An arginine on one of the target's helices sits where the binder's N-terminus and long helix converge, flanked by the binder's glutamates. The target is an anti-sigma regulatory factor (a Ser/Thr protein kinase) from Streptomonospora, and its partner is a 66-residue minibinder with two strands and a helix.

Target sequence: MTVGRLPRKQTSPTQQVSDEGESYVAKGSLSLPRRIPSTPLGRHSVLFGHEPDQISAARSWAWRTSGLGYDHADSLLLVLSELHTNAIRHTASGLPGGTVRIDLERLPDRGLRVSVTDQGPRPGAATTVPTPASADLFTDLVTEESGRGLDLVASLSRDWGWHRDDSGTGVTVWAEFDRP

Starting binder: MPYFLAADPDGDLWVVADDPMDPEELRRAADELLREHLAIEAKYRRRVRRYRRLFGLDGRRRRRRR

Co-folded model of the target and the binder:
């Protein structure tokens, strides 16, 4: 995997070109986000870190990967960003070391599916409330102060749903869109 | 997609690619990705404002009853 920092006009070459050599090269190749090798054909996956700044990078990635003109991608991007933001705000994905997996998949019916997989409830949040901790988390994901998360997903996608991740820890929320 | 834009934990932007790139290829990819990123972000912000307006999330207006 090749990783390169975006060019800057300022000259701080010593910070970017360290004489410590090998450790910097290894460090640069291990940073998130990281593409996850994907089969079957037409499925693309990236693991993003916990930083909110990655939400805008994920939009650019999803737009490029979708192959859609922006007039046809805006619903997908709105929904993706809502799901991504909720993962960062309300799950362990937003804590230091946390990750968010995003999948974009071309479907046999020519539709597109976007999926956001979080890392589950934050430590301590699930220990004292035995009743619907996951329901509370889901409610928090979609009823933040705006109160419109699920409304946005339902109004802008042709279908959506969620399931617990196969690892048993996180939740995957997915949404589907038609392609022109 | 041979490459895409990403942010690292320090907030710096990176080009992520499957294959090695020489410096000129990397610079061209970085310029392309940044230009696209800025354009997408501008359009996205406009779409968010329109969405919020349609659903009354940005200075909700009173509705007349019918």
């Amino acid at each position: 995997m090749t990783v390169g920092r975006l060019p800057r006009k300022q000259t701080s070459p010593t910070q970017q070109v360290s004489d410590e050599g090998e450790s910097y090269v290894a460090k640069g190749s291990l940073s998130l986000p990281r593409r996850i090798p994907s089969t079957p054909l037409g499925r693309h996956s990236v693991l993003f870190g916990h930083e909110p700044d990655q939400i805008s990078a994920a939009r650019s990635w999803a737009w490029r990967t979708s192959g859609l003109g922006y007039d046809h991608a805006d619903s997908l991007l709105l929904v993706l960003s809502e799901l991504h933001t909720n993962a960062i705000r309300h799950t362990a994905s937003g804590l230091p070391g946390g990750t968010v997996r995003i999948d974009l998949e071309r479907l046999p019916d020519r539709g597109l599916r976007v999926s956001v997989t979080d890392q589950g409830p934050r430590p301590g949040a699930a220990t004292t409330v035995p009743t619907p901790a996951s329901a509370d988390l889901f409610t928090d994901l979609v009823t933040e102060e705006s109160g419109r998360g699920l409304d946005l997903v339902a109004s802008l996608s042709r279908d959506w749903g969620w399931h617990r991740d196969d690892s048993g820890t996180g939740v995957t929320v997915w949404a589907e869109f038609d392609r022109p | 997609m041979p490459y895409f834009l990403a942010a690292d934990p320090d907030g710096d932007l990176w080009v992520v690619a499957d294959d090695p790139m020489d410096p000129e290829e990397l610079r061209r990819a970085a310029d392309e990705l940044l230009r696209e990123h800025l354009a997408i972000e501008a359009k996205y912000r406009r779409r968010v404002r329109r969405y919020r307006r349609l659903f009354g999330l940005d200075g909700r207006r009173r509705r007349r009853r019918r």

That arginine is the target's Arg64. All structures and binding outcomes here are computed estimates, untested by experiment. Each variant is made from and compared with the baseline, the best design so far.

Which is predicted to bind more strongly, the baseline or a variant changing alanine 7 to isoleucine?

The variant appears stronger and becomes the baseline. On the binder's first strand, Ala7 makes a backbone hydrogen bond to target Gln54, while Ile7 rests against target Asp53 and Ala57. The larger, branched side chain probably covers helix surface that a methyl group cannot reach.

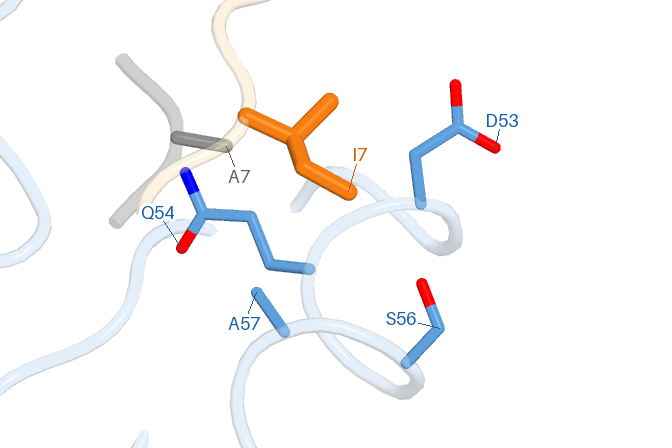
Alanine 7 to isoleucine, with the old side chain gray, the new one orange, and target Asp53, Gln54, Ser56 and Ala57 blue. Dashes in these pictures mark polar contacts in a single prediction; the text counts only contacts that most of the models share.

If the binder changes phenylalanine 4 to aspartate, does predicted binding get stronger?

No, it weakens sharply. The first-strand ring lies against target Val46 and Trp61. Aspartate instead forms a salt bridge with target Arg35, the binder shifts, and its Glu32 loses a bridge to target Arg64. The new charge pair seems a poor substitute for hydrophobic packing.

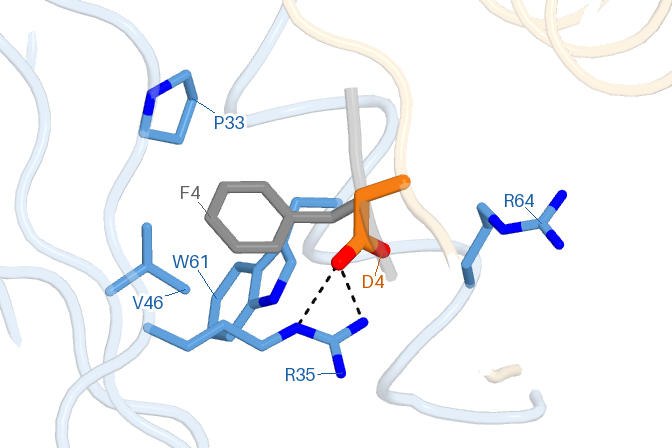
Phenylalanine 4 to aspartate, with target Arg35, Val46, Trp61 and Arg64.

Do glutamate 41 to tyrosine and tyrosine 44 to tryptophan together increase modelled binding, decrease it or leave it unchanged?

They decrease it greatly. On the binder's helix, Glu41 pairs with target Arg59, and Tyr44 nestles among target Arg59, Leu77, Leu78 and Ser81. The variant cannot be placed reliably, so its contacts are unknown. Lost charge or added bulk could be responsible.

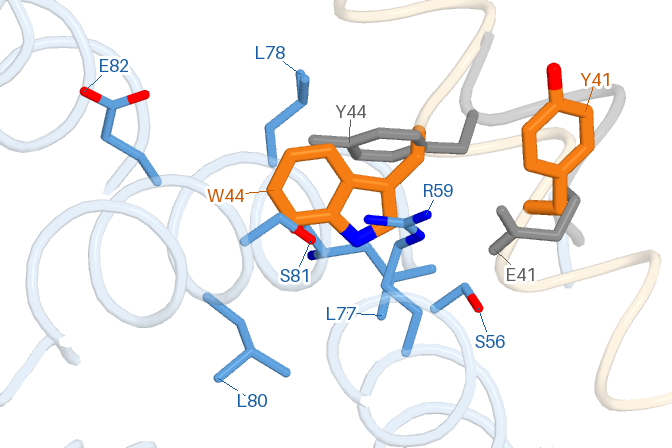
Glutamate 41 to tyrosine and tyrosine 44 to tryptophan, overlaid on the earlier pose, with target Arg59, Leu77, Leu78 and Ser81.

Is it fair to claim that leucine 34 to tyrosine makes a better predicted binder?

No, it is about equal, and the baseline stays. Neither side chain at this helix position touches the target consistently, which may explain the indifference, although binder Arg47 loses contact with target Leu78.

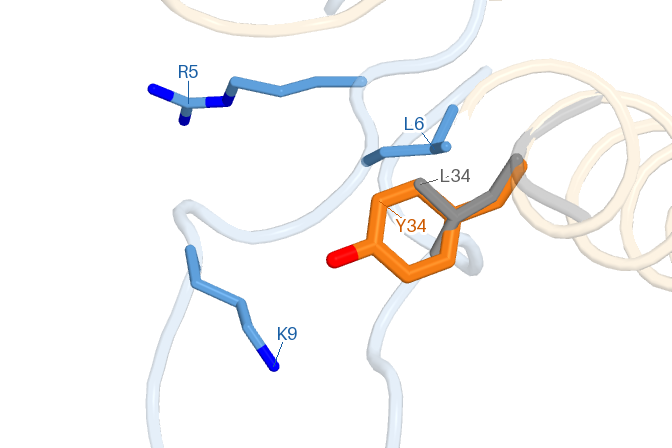
Leucine 34 to tyrosine, with target Arg5, Leu6 and Lys9.

Could leucine 5 to histidine cost the binder some grip?

Yes, the predicted grip loosens. First-strand Leu5 grazes target Ala57 and Ser60, whereas histidine settles against Ala57 and the binder moves. Its Asp12 gains contacts, but its Ile7 leaves target Ala57 and its His37 leaves target Ser56 and Ser60. The polar ring may displace more useful neighbours.

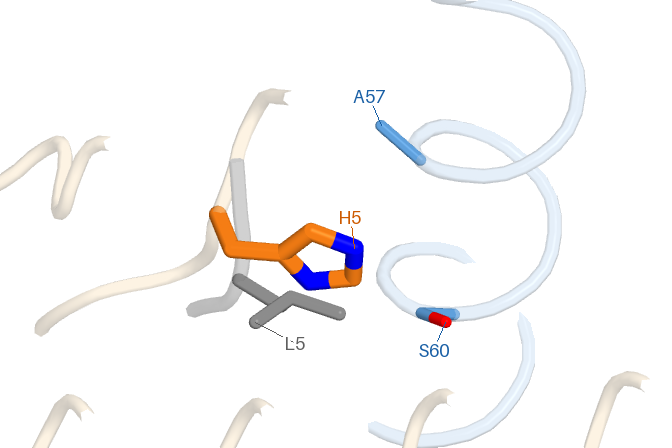
Leucine 5 to histidine, with target Ala57 and Ser60.

Which binds more strongly in the model, the baseline or a variant with aspartate 12 to alanine and valine 16 to leucine?

Neither; they look equivalent, so the edits are dropped. On the second strand, Asp12 skims target Arg8, while Ala12 leans on target Arg5. Val16 brushes target Pro33, and leucine adds only glancing contacts, apparently too light to matter.

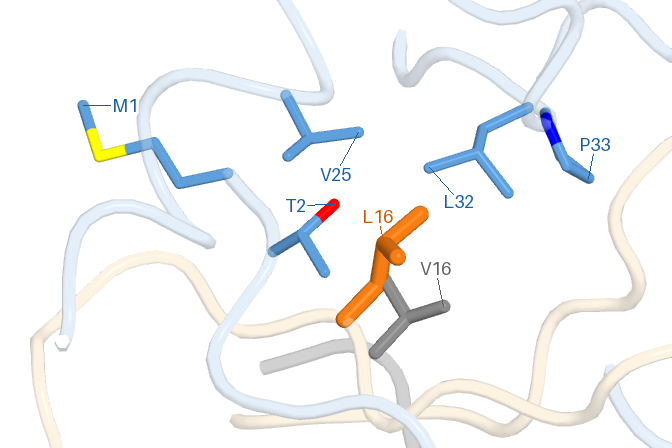
Valine 16 to leucine, with target Met1, Thr2, Leu32 and Pro33.

If the binder changes alanine 6 to glutamate, does predicted binding strengthen?

No, it weakens instead. This first-strand position keeps its contact with target Pro33 and gains a salt bridge to target Lys27, while the pose changes and binder Leu26 meets target Tyr24. Accommodating a long, charged side chain may cost more than those contacts return.

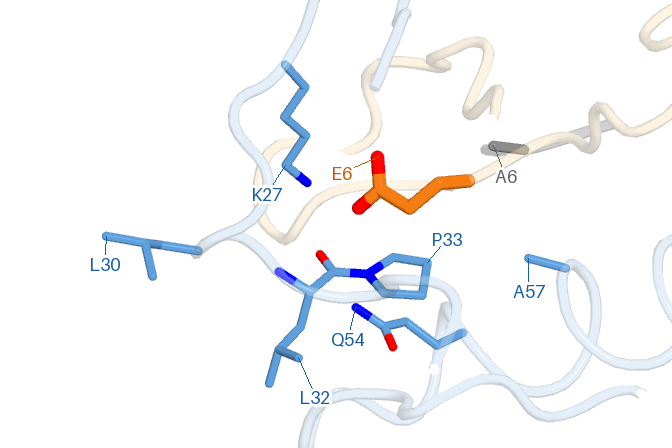
Alanine 6 to glutamate, with target Lys27, Leu32 and Pro33.

Is computed binding increased, decreased or unchanged by alanine 6 to glycine?

It is increased, and Gly6 joins the baseline. Alanine presses on target Pro33, whereas glycine hardly reaches that residue or target Leu32. The contacts alone do not explain the gain, but together with the glutamate result it suggests that space here is tight.

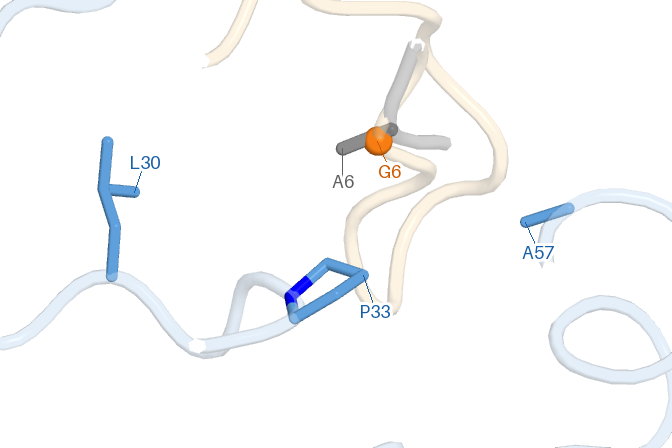
Alanine 6 to glycine, with target Leu30, Pro33 and Ala57.

Would you agree that proline 9 to alanine with phenylalanine 55 to methionine improves predicted binding?

No, it is about equal, and neither edit is kept. The loop proline's contacts with target Ser31 and Glu51 fade with alanine, and helix position 55 loses its backbone hydrogen bond to target Arg148. Binder Tyr3 also leaves target Arg64. Binder Asp8 meets target Leu32, perhaps compensating in part.

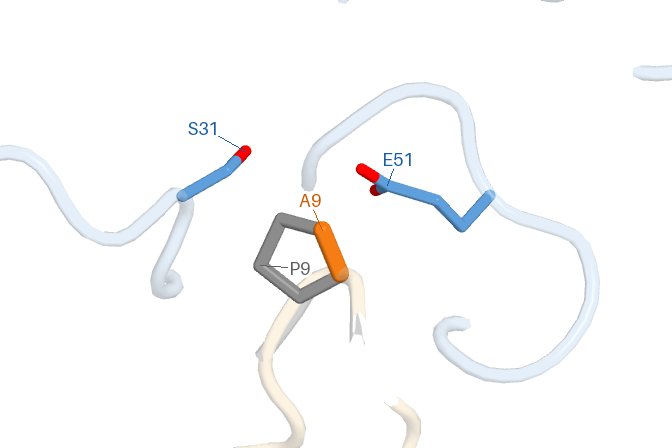
Proline 9 to alanine, with target Ser31 and Glu51.

Could aspartate 8 to serine with arginine 47 to methionine loosen the binder's hold?

No, the predicted hold stays as before, and so does the baseline. Strand position 8 loses only faint contacts. On the helix, Arg47 bridges to target Asp74 and touches target Leu78, while uncharged methionine lies against target Asp74 and Leu77. In the shifted pose, binder Lys43 takes over the salt bridge, possibly offsetting the loss.

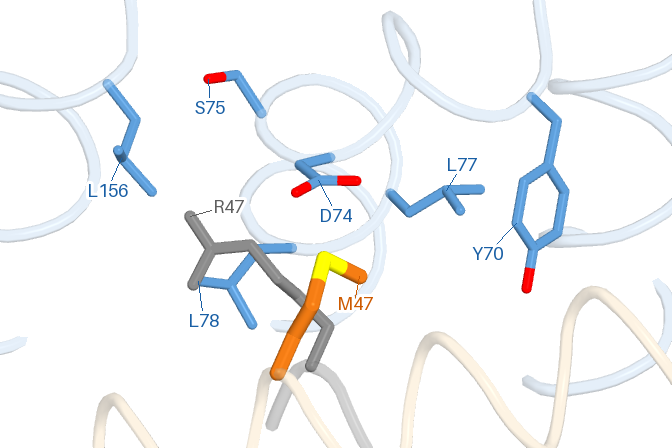
Arginine 47 to methionine, with target Asp74, Leu77 and Leu78.

Between the baseline and a variant changing tyrosine 44 to leucine, which is the stronger predicted binder?

The baseline is, by a wide margin. Leucine still touches target Leu77 and Leu78 and adds target Asp74, but gives up target Arg59 and the hydrogen bond to target Ser81. The binder shifts, and its Tyr3 and Ile7 lose contacts. Hydrophobicity apparently falls short without the ring's reach and flat face.

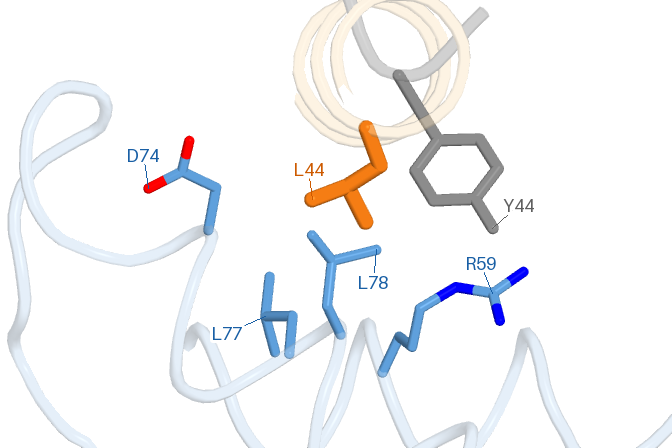
Tyrosine 44 to leucine, with the old binder overlaid on the new pose beside target Arg59, Asp74, Leu77 and Leu78.

With aspartate 10 to asparagine and leucine 33 to phenylalanine, does modelled binding get stronger?

No, it gets weaker. Loop position 10 loses a faint touch on target Arg8. On the helix, Leu33 lies against target Arg64, but phenylalanine only grazes target Ser60. The binder resettles, gaining contacts through its Phe4 and Trp14 while its Tyr3 leaves target Arg64. The ring may fit poorly, though neither edit is tested alone.

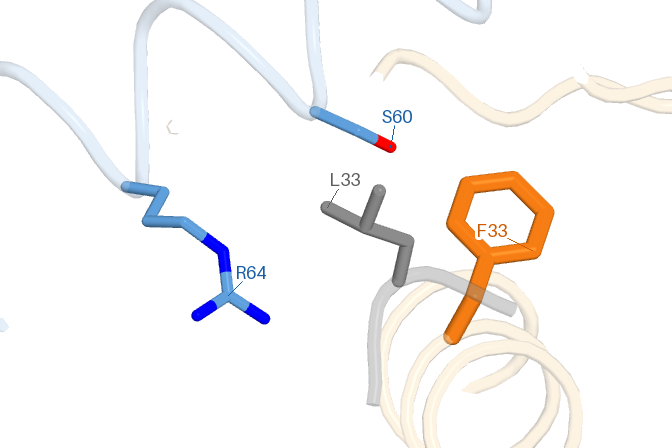
Leucine 33 to phenylalanine, with target Ser60 and Arg64.

Does glutamate 36 to glutamine raise predicted binding, lower it or leave it unchanged?

It lowers it. Both side chains at this helix position rest on target Trp63, but the salt bridge to target Arg64 becomes a hydrogen bond. The pose shifts, and binder Tyr3 and Asp12 lose contacts. Since glutamine has nearly the same shape, the charge probably matters.

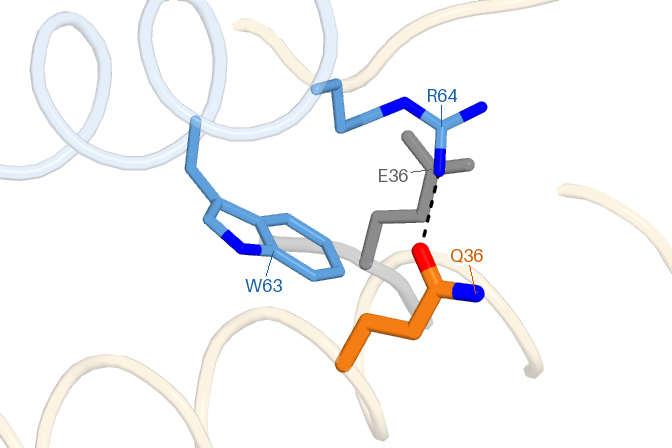
Glutamate 36 to glutamine, with target Trp63 and Arg64.

Is it fair to claim that leucine 26 to alanine with lysine 43 to isoleucine makes a better predicted binder?

Yes, and both helix edits enter the baseline. Position 26 gives up target Gly4, while Ile43 keeps lysine's contact with target Tyr70 and adds target Leu77. As the binder shifts, its Ile40 reaches target Arg59 and Leu77 and its Tyr51 reaches target Val142, though its Tyr44 loses the hydrogen bond to target Ser81. Broader hydrophobic packing is a plausible cause, but the credit belongs to the pair.

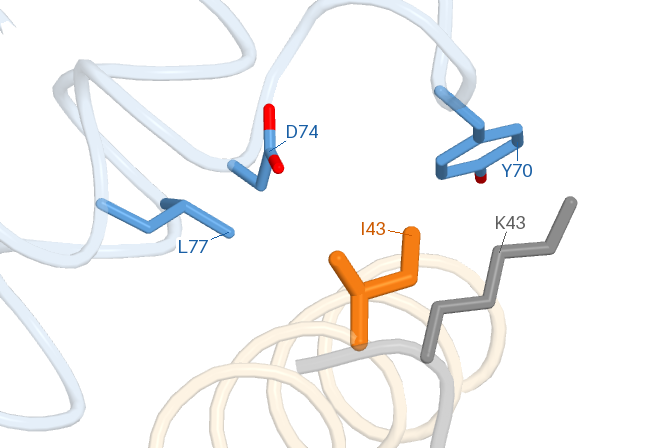
Lysine 43 to isoleucine, with target Tyr70, Asp74 and Leu77.

Could proline 9 to histidine with tyrosine 44 to glutamate cost some grip?

Yes, the predicted grip loosens greatly. Histidine only brushes target Glu51, where proline sits snugly. Glu44 keeps target Arg59 and hydrogen-bonds to target Tyr70, but abandons target Leu77, Leu78 and Ser81 as the binder moves. A charge likely suits those leucines poorly, though the loop edit may contribute.

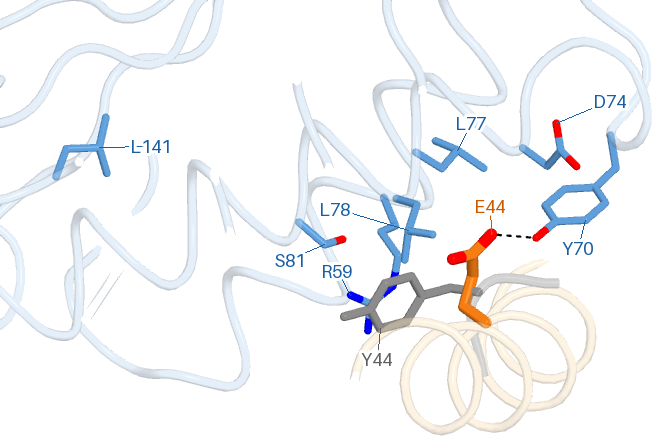
Tyrosine 44 to glutamate, with target Arg59, Tyr70, Leu77 and Leu78.

Which is expected to bind more strongly, the baseline or a variant with only tyrosine 44 to tryptophan?

The baseline is. Tryptophan touches the same target residues as tyrosine, yet the pose changes, separating binder Ile43 from target Leu77 and binder Tyr51 from target Val142. The larger ring may pry the neighbouring helix turns away.

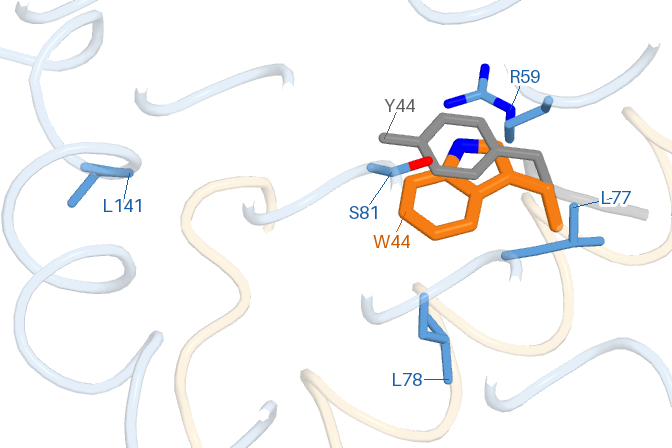
Tyrosine 44 to tryptophan, with target Arg59, Leu77, Leu78 and Ser81.

If the binder changes arginine 27 to glutamine, does predicted binding get stronger?

No, it stays about the same, and the edit is not kept. Neither side chain at this helix position makes lasting contact with the target. A shift parts binder Tyr51 from target Val142 at no evident cost.

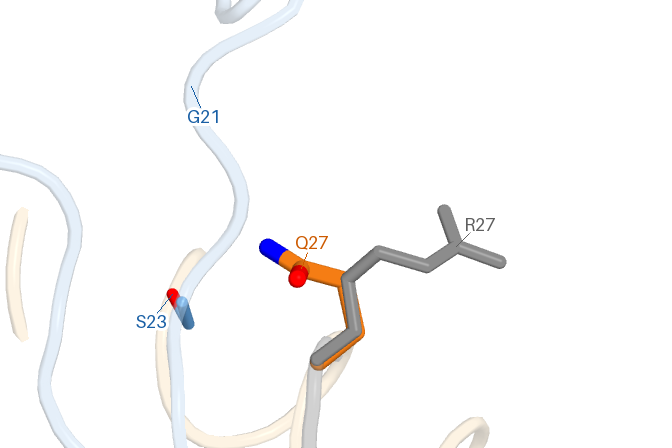
Arginine 27 to glutamine, with target Gly21 and Ser23.

Which design comes out best overall?

It combines alanine 6 to glycine, alanine 7 to isoleucine, leucine 26 to alanine and lysine 43 to isoleucine, and is predicted to bind far better than the starting binder.

Final binder: MPYFLGIDPDGDLWVVADDPMDPEEARRAADELLREHLAIEAIYRRRVRRYRRLFGLDGRRRRRRR

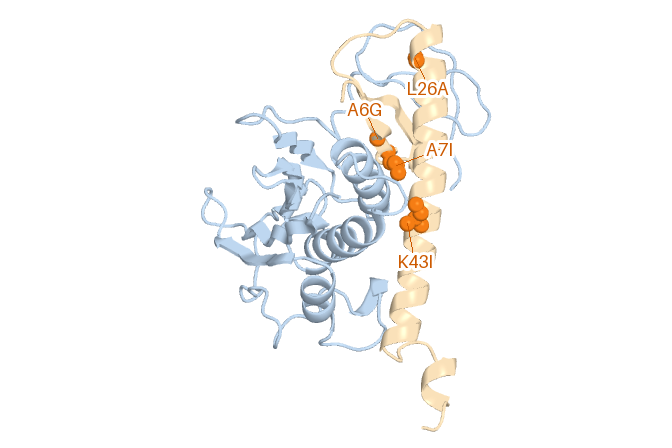
The final complex, with the target pale blue, the binder pale orange and side chains that differ from the start as orange spheres.

What does this target want from a binder?

On the binder's first strand, the predictions favor aromatic Phe4 against target Val46 and Trp61, tiny Gly6 near target Pro33, and branched, hydrophobic Ile7 over target Asp53 and Ala57. On its helix, they favor nonpolar Ile40 and Ile43 against target Tyr70 and Leu77, although neither is tested alone, and Tyr44 over every replacement tried, seemingly more for its shape than its hydrogen bond. They also favor a negative charge at binder position 36, facing target Arg64. Binder Glu41 and Arg47 supply further bridges to target Arg59 and Asp74, with less evidence that they are needed.

The predictions argue against acidic residues at binder positions 4 and 6, histidine at 5, and a smaller or bulkier side chain at 44. A new salt bridge is no assurance of better predicted binding, especially when it comes at the expense of hydrophobic packing.